# An antibody Fv against a SPOR domain-containing protein from Desulfobulbaceae

Target sequence: MSATIGIHQKQEQVDKLYENLGLTAAPLTAVGPFSSRAEALAWQEEMRDKIPGSTVLEPIPADDEHLPWYGFFYEK

Starting heavy (HC) and light (LC) chains, each numbered sequentially: VH: QVQLVESGGGVVQPGRSLRLSCAASGFTFRTYAMHWVRQAPGKGLEWVAVILYDDSNKSYIESVKGRFTISRDNSKNTLYLQMNSLRVEDTAVYYCALERYRGTRSTFNWGQGTLVTVSS VL: DVVMTQSPLSLAVTLGQPASISCRSTQSLNDVLLRMLLNWFQQRPGQSPRRLIYKASNRDSGVPDRFSGSESGTDFTLKISRVEAEDVGLYYCMQAQLLLLTFGQGTKVEIK

All structures and binding outcomes here are computer predictions, not measurements.

## CDR-H1 and the target's loops

Trial 1 mutates HC threonine 31 to lysine and LC aspartate 31 to glutamate. Predicted direction of binding: upward. HC Thr31 rests against target Pro68, whereas the longer lysine hydrogen bonds to the backbone of target Ser35. LC position 31 has no stable contact either way, but LC Gln27 gains a hydrogen bond to target Thr29. The lysine is a plausible contributor, though not tested alone. This variant becomes the parent, the design on which further mutations are made.

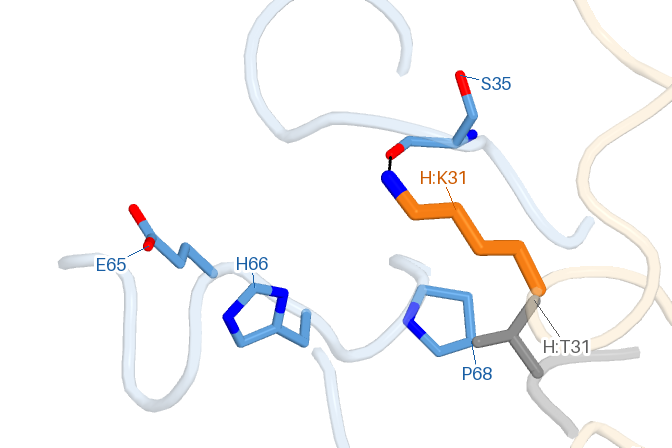
HC threonine 31 (gray) to lysine (orange), with target Ser35, Glu65, His66 and Pro68 in blue. Each close-up shows one of several predicted models, with close polar atoms joined by dashes; the discussion ignores those that don't recur across predictions.

Trial 2 mutates HC arginine 30 to alanine, HC lysine 31 to glycine, HC tyrosine 101 to glutamate and LC leucine 29 to isoleucine. Judged against the parent, these confer greatly diminished predicted binding. The variant cannot be placed reliably on the target, so only the old contacts offer clues. Glycine cannot reproduce the lysine's side-chain hydrogen bond, and glutamate is probably a poor substitute for a ring lying against target Gly32 and Phe34.

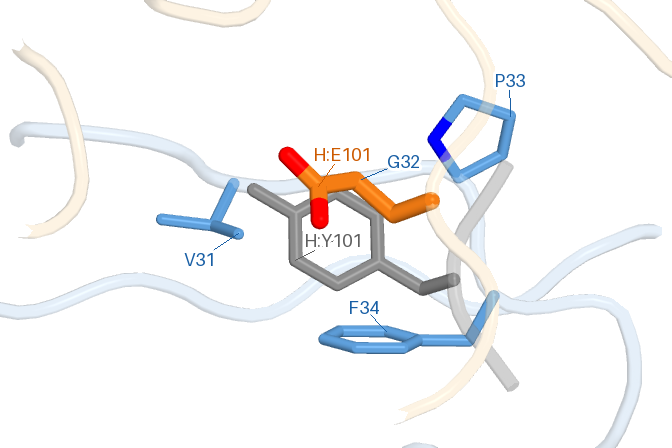
HC tyrosine 101 to glutamate, with target Val31, Gly32, Pro33 and Phe34.

Trial 3 mutates HC arginine 30 to lysine, HC tyrosine 53 to phenylalanine, HC asparagine 57 to serine and LC lysine 55 to tyrosine. The variant's affinity probably sinks below the parent's. HC Phe53 keeps target Leu67 and Pro68 and adds Tyr70, while the other HC mutations shed only faint contacts. LC Tyr55 trades a salt bridge with target Glu46 for packing against Met47. Losing that charge pair may outweigh the added packing.

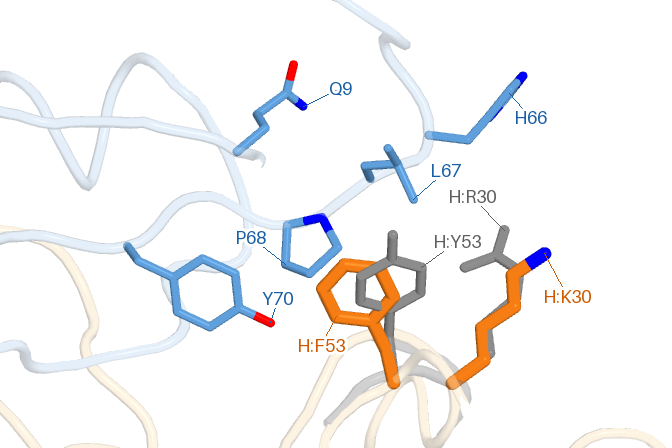
HC tyrosine 53 to phenylalanine and arginine 30 to lysine, with target His66, Leu67, Pro68 and Tyr70.

## The light chain and the strand at target Thr29

Trial 4 mutates HC glutamate 99 to glutamine, LC leucine 33 to methionine and LC glutamine 97 to glutamate. The predicted affinity exceeds the parent's. LC Glu97 hydrogen bonds to target Thr29, which the glutamine only packed against, and LC Gln27 gives up its own bond there. A carboxylate is a good acceptor for a threonine hydroxyl, which may help. LC Met33 keeps target Ile51 and Phe73 but leaves Glu75, and HC position 99 has no stable contact before or after. All three mutations enter the parent.

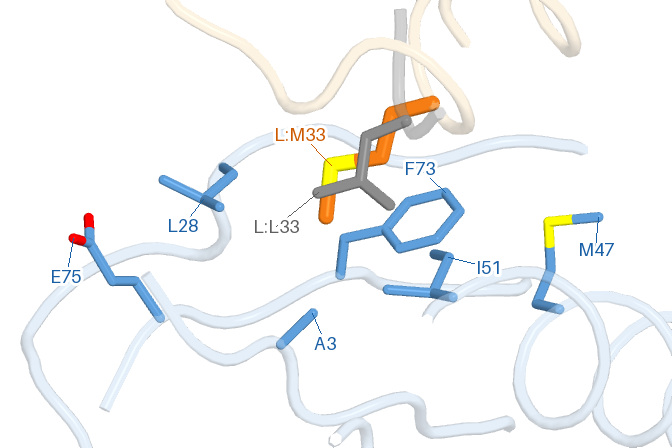
LC leucine 33 to methionine, with target Ala3, Ile51, Phe73 and Glu75.

Trial 5 mutates HC tyrosine 32 to methionine, HC tyrosine 101 to threonine and LC leucine 98 to tryptophan. Expected direction of binding: sharply downward. No trustworthy complex emerges. In the parent, LC Leu98 forms a backbone hydrogen bond with target Ala30 and nestles against Ala30, Val31, Gly32 and Tyr70. Tryptophan may be too bulky there, while threonine may leave the space of HC Tyr101 underfilled.

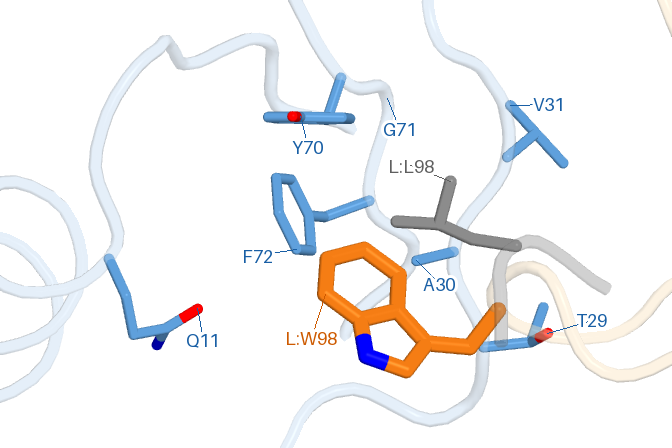
LC leucine 98 to tryptophan, laid onto the parent's pose, with target Ala30, Val31 and Tyr70.

Trial 6 mutates HC arginine 30 to asparagine, HC threonine 104 to serine, LC asparagine 30 to leucine and LC glutamate 97 to leucine. Against the parent, the set confers much weaker modelled binding, with no dependable pose. Leucine cannot accept the hydrogen bond from target Thr29, and asparagine may be too short to reach the target His66 backbone as HC Arg30 does. Either loss could contribute.

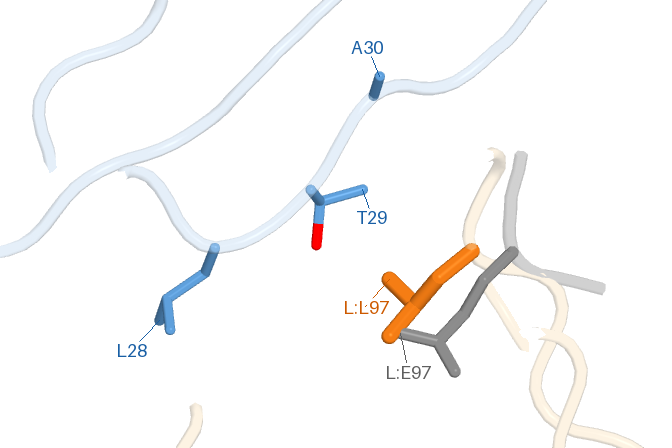
LC glutamate 97 to leucine, with target Leu28, Thr29 and Ala30.

## CDR-H3 and CDR-L3 around target Gly32

Trial 7 mutates HC tyrosine 101 to leucine, HC glycine 103 to arginine, LC valine 32 to leucine and LC leucine 37 to asparagine. Affinity probably falls far below the parent's, and the binding geometry is unresolved. HC Gly103 grazes target Phe34, Glu39, Ala42 and Trp43, so arginine may not fit. Leucine at HC 101 stays hydrophobic but lacks the flat ring that lay against target Gly32.

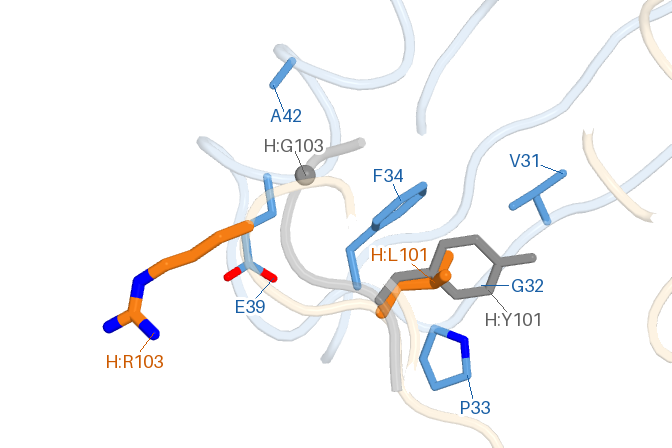
HC tyrosine 101 to leucine and glycine 103 to arginine, with target Gly32, Phe34, Glu39 and Ala42.

Trial 8 mutates HC threonine 104 to aspartate and LC leucine 98 to proline. The computed affinity trails the parent's. LC Pro98 retains the leucine's packing and adds target Thr29, but the backbone hydrogen bond to Ala30 disappears, as fits a residue with no amide hydrogen. HC Asp104 loses contact with target Glu46, perhaps through charge repulsion. New hydrogen bonds elsewhere apparently do not compensate.

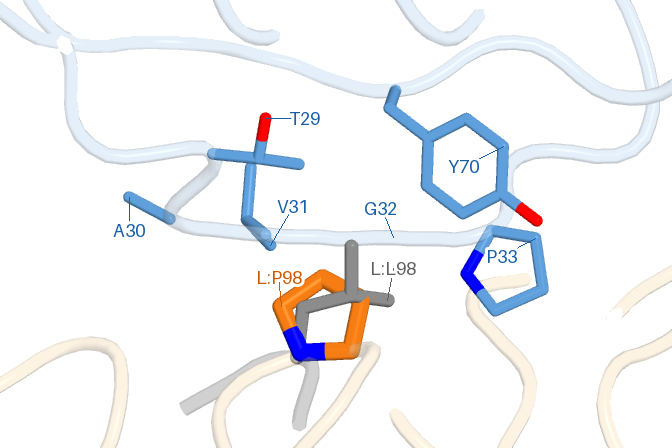
LC leucine 98 to proline, with target Thr29, Ala30, Val31, Gly32 and Tyr70.

Trial 9 mutates HC tyrosine 53 to phenylalanine and, in the LC, leucine 29 to serine, asparagine 30 to phenylalanine and leucine 98 to phenylalanine. Predicted direction of binding: steeply downward. No credible pose is found. HC Phe53 kept its contacts in trial 3, so suspicion falls on the LC. Serine probably forfeits packing against target Leu28 and Thr29, and a ring at LC 98 may crowd the strand.

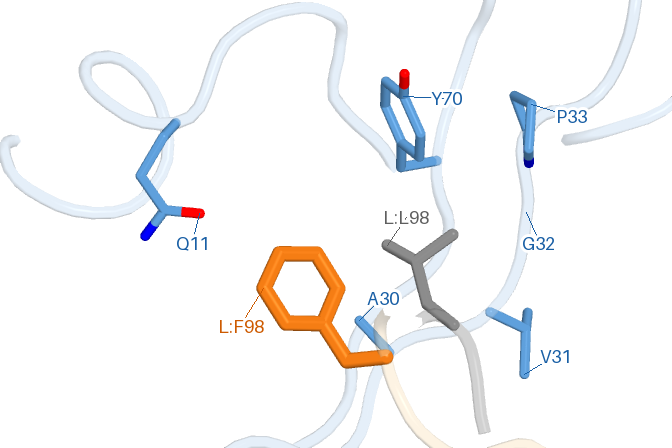
LC leucine 98 to phenylalanine, with target Ala30, Val31, Gly32 and Tyr70.

Trial 10 mutates HC tyrosine 32 to phenylalanine, HC arginine 102 to aspartate and LC asparagine 30 to threonine. Relative to the parent, they confer diminished predicted binding. HC Phe32 sits more closely against target Pro33 and Ser35, and LC Thr30 loses only a glancing contact with target Ile51. HC Asp102, however, puts a negative charge beside target Glu39 where there was a positive one, a likely cost.

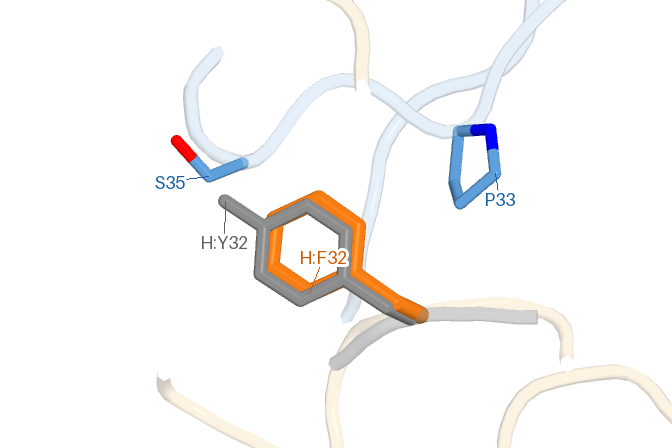
HC tyrosine 32 to phenylalanine, with target Pro33 and Ser35.

Trial 11 mutates HC tyrosine 101 to aspartate and, in the LC, leucine 29 to glutamate, asparagine 30 to proline and leucine 98 to proline. Affinity probably drops far below the parent's, and the variant has no reliable placement. LC Pro98 still allowed a pose in trial 8, so the other mutations presumably add harm. Two of them put carboxylates where large side chains packed against uncharged target residues.

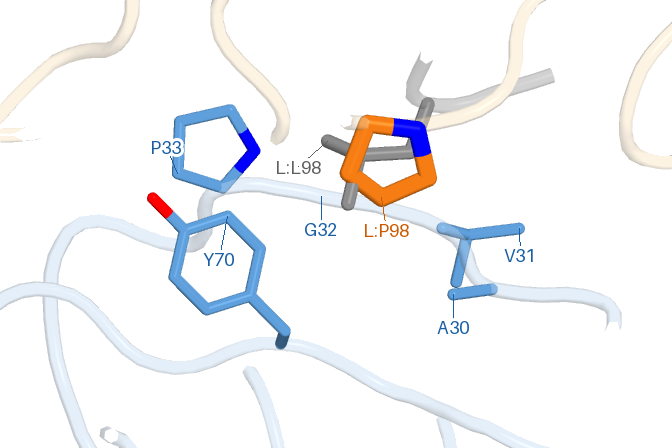
LC leucine 98 to proline, with target Ala30, Val31, Gly32, Pro33 and Tyr70.

## CDR-L1 and the target's helix

Trial 12 mutates HC arginine 30 to lysine, HC threonine 104 to valine and LC leucine 29 to isoleucine. The expected affinity roughly equals the parent's. HC Val104 packs against target Glu46 as threonine does, suggesting that the hydroxyl is dispensable. HC Lys30 loses the bond to target His66 and LC Ile29 loosens its hold on target Thr29, but LC Asn30 gains hydrogen bonds to target Glu75. These shifts may cancel, and the parent is kept.

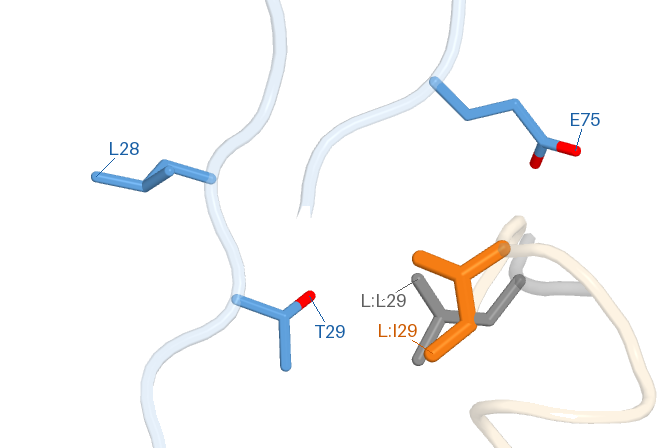
LC leucine 29 to isoleucine, with target Leu28, Thr29 and Glu75.

Trial 13 mutates HC tyrosine 101 to phenylalanine, HC threonine 104 to serine, LC leucine 29 to isoleucine and LC asparagine 30 to serine. Modelled direction of binding: strongly downward. HC Phe101 still lies against target Gly32 and Phe34, and LC Ser30 gains a backbone hydrogen bond to target Glu75. HC Ser104 only brushes target Glu46, and LC Ile29 loosens again. These modest differences do not explain so large a fall.

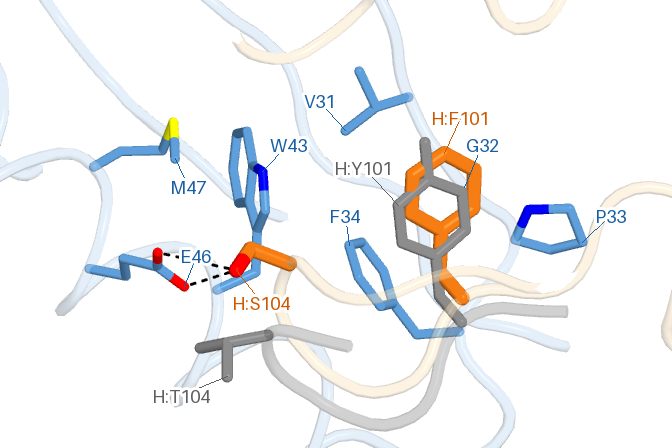
HC tyrosine 101 to phenylalanine and threonine 104 to serine, with target Gly32, Phe34, Trp43 and Glu46.

Trial 14 mutates HC lysine 31 to asparagine and LC leucine 98 to methionine. Compared with the parent, the pair confers far poorer predicted binding, without a convincing pose. Asparagine may fall short of target Ser35, and unbranched methionine may fit less snugly than leucine between target Ala30 and Tyr70. The two effects cannot be separated.

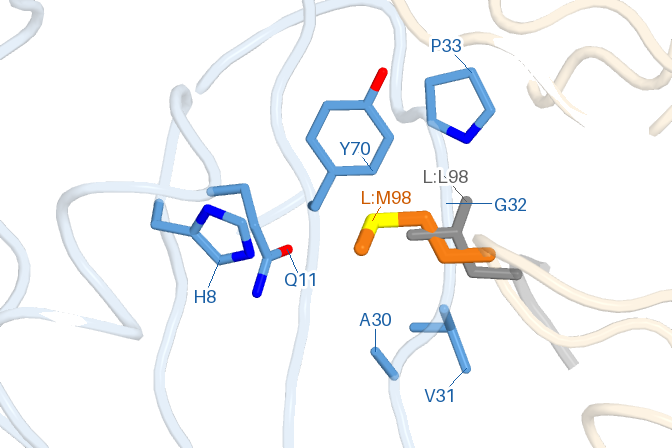
LC leucine 98 to methionine, with target Ala30, Val31, Gly32 and Tyr70.

Trial 15 mutates HC aspartate 55 to glutamate, HC serine 106 to threonine, LC valine 32 to isoleucine and LC methionine 36 to glutamate. Affinity probably rises above the parent's. LC Glu36 preserves packing against target Met47 and adds a salt bridge to Lys50, an attractive though unproven explanation. LC Ile32 keeps target Lys50 and Ile51, and neither HC position makes a stable contact. Elsewhere, HC Tyr101 reaches target Trp43 and HC Lys31 bonds to the target Glu65 backbone. This variant becomes the parent.

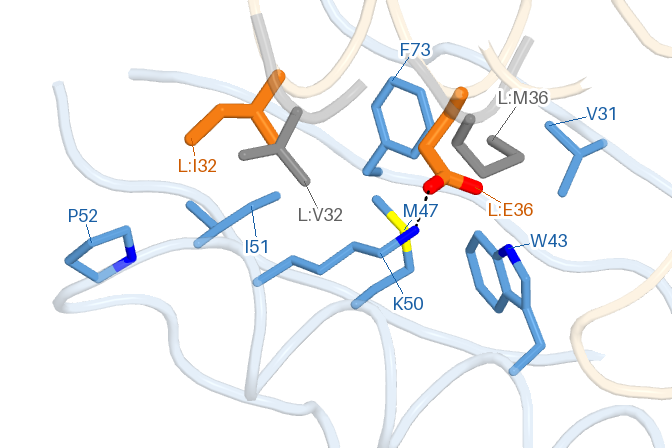
LC methionine 36 to glutamate and valine 32 to isoleucine, with target Met47, Lys50 and Ile51.

## The surface between target Ala30 and Glu39

Trial 16 mutates HC glycine 103 to serine and LC leucine 98 to glutamine. The predicted affinity trails the parent's by a wide margin. LC Gln98 keeps the backbone bond to target Ala30 but loses Val31 and Gly32, suggesting that this bond needs hydrophobic packing alongside it. HC Ser103 no longer grazes target Trp43, and HC Lys31 loses its bond to target Glu65.

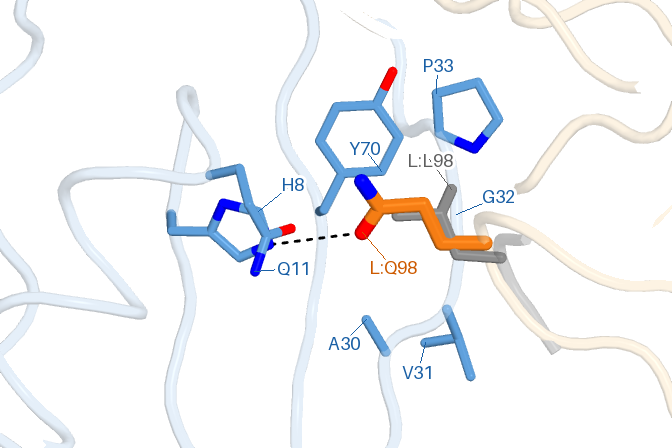
LC leucine 98 to glutamine, with target Ala30, Val31, Gly32 and Tyr70.

Trial 17 mutates HC tyrosine 32 to phenylalanine, HC tyrosine 101 to phenylalanine, HC arginine 102 to leucine and LC leucine 98 to arginine. Computed direction of binding: sharply downward. HC Phe32 adds target Ser35, but HC Phe101 loses target Trp43 and the backbone bond to Pro33. HC Leu102 gives up a salt bridge with target Glu39, and LC Arg98 merely skims the target around Ala26 to Ala30. The losses probably add up.

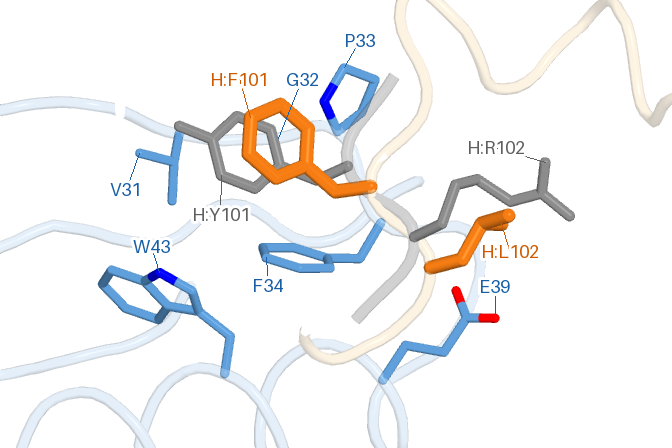
HC tyrosine 101 to phenylalanine and arginine 102 to leucine, with target Pro33, Phe34, Glu39 and Trp43.

## What this target wants from a binder

The best design is the trial 15 variant, which also carries the mutations of trials 1 and 4. Its predicted binding is far better than the starting design's, with moderate confidence in the interface.

Its sequence: VH: QVQLVESGGGVVQPGRSLRLSCAASGFTFRKYAMHWVRQAPGKGLEWVAVILYDESNKSYIESVKGRFTISRDNSKNTLYLQMNSLRVEDTAVYYCALQRYRGTRTTFNWGQGTLVTVSS VL: DVVMTQSPLSLAVTLGQPASISCRSTQSLNEIMLRELLNWFQQRPGQSPRRLIYKASNRDSGVPDRFSGSESGTDFTLKISRVEAEDVGLYYCMQAELLLLTFGQGTKVEIK

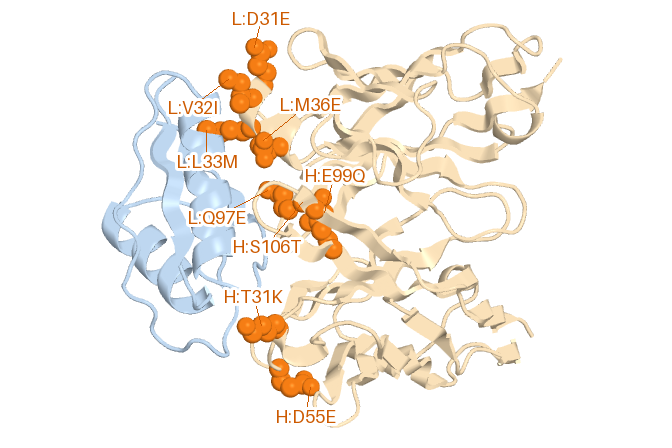
The final complex, with the target pale blue, the binder pale orange and mutated side chains as orange spheres.

The predictions favor tyrosine at HC 101 and leucine at LC 98, which together cover target Ala30 to Phe34 with packing and backbone hydrogen bonds. Every variant replacing either fares worse, even with phenylalanine at HC 101 or methionine at LC 98, although other mutations always come along.

Around this core, they favor complementary charges along the target's helix: HC Arg102 for Glu39, LC Lys55 for Glu46 and LC Glu36 for Lys50. HC Lys31 supplies a long donor for backbone carbonyls, and LC Glu97 sits against target Thr29. Hydrophobic LC Ile32 and Met33 cover target Ile51, with the methionine also reaching Phe73. HC 53 suits an aromatic ring, and HC 104 a small branched side chain such as threonine or valine.

The predictions argue against acids facing target Glu39 or Glu46, side chains at HC Gly103, and bulky, polar or proline replacements at LC 98.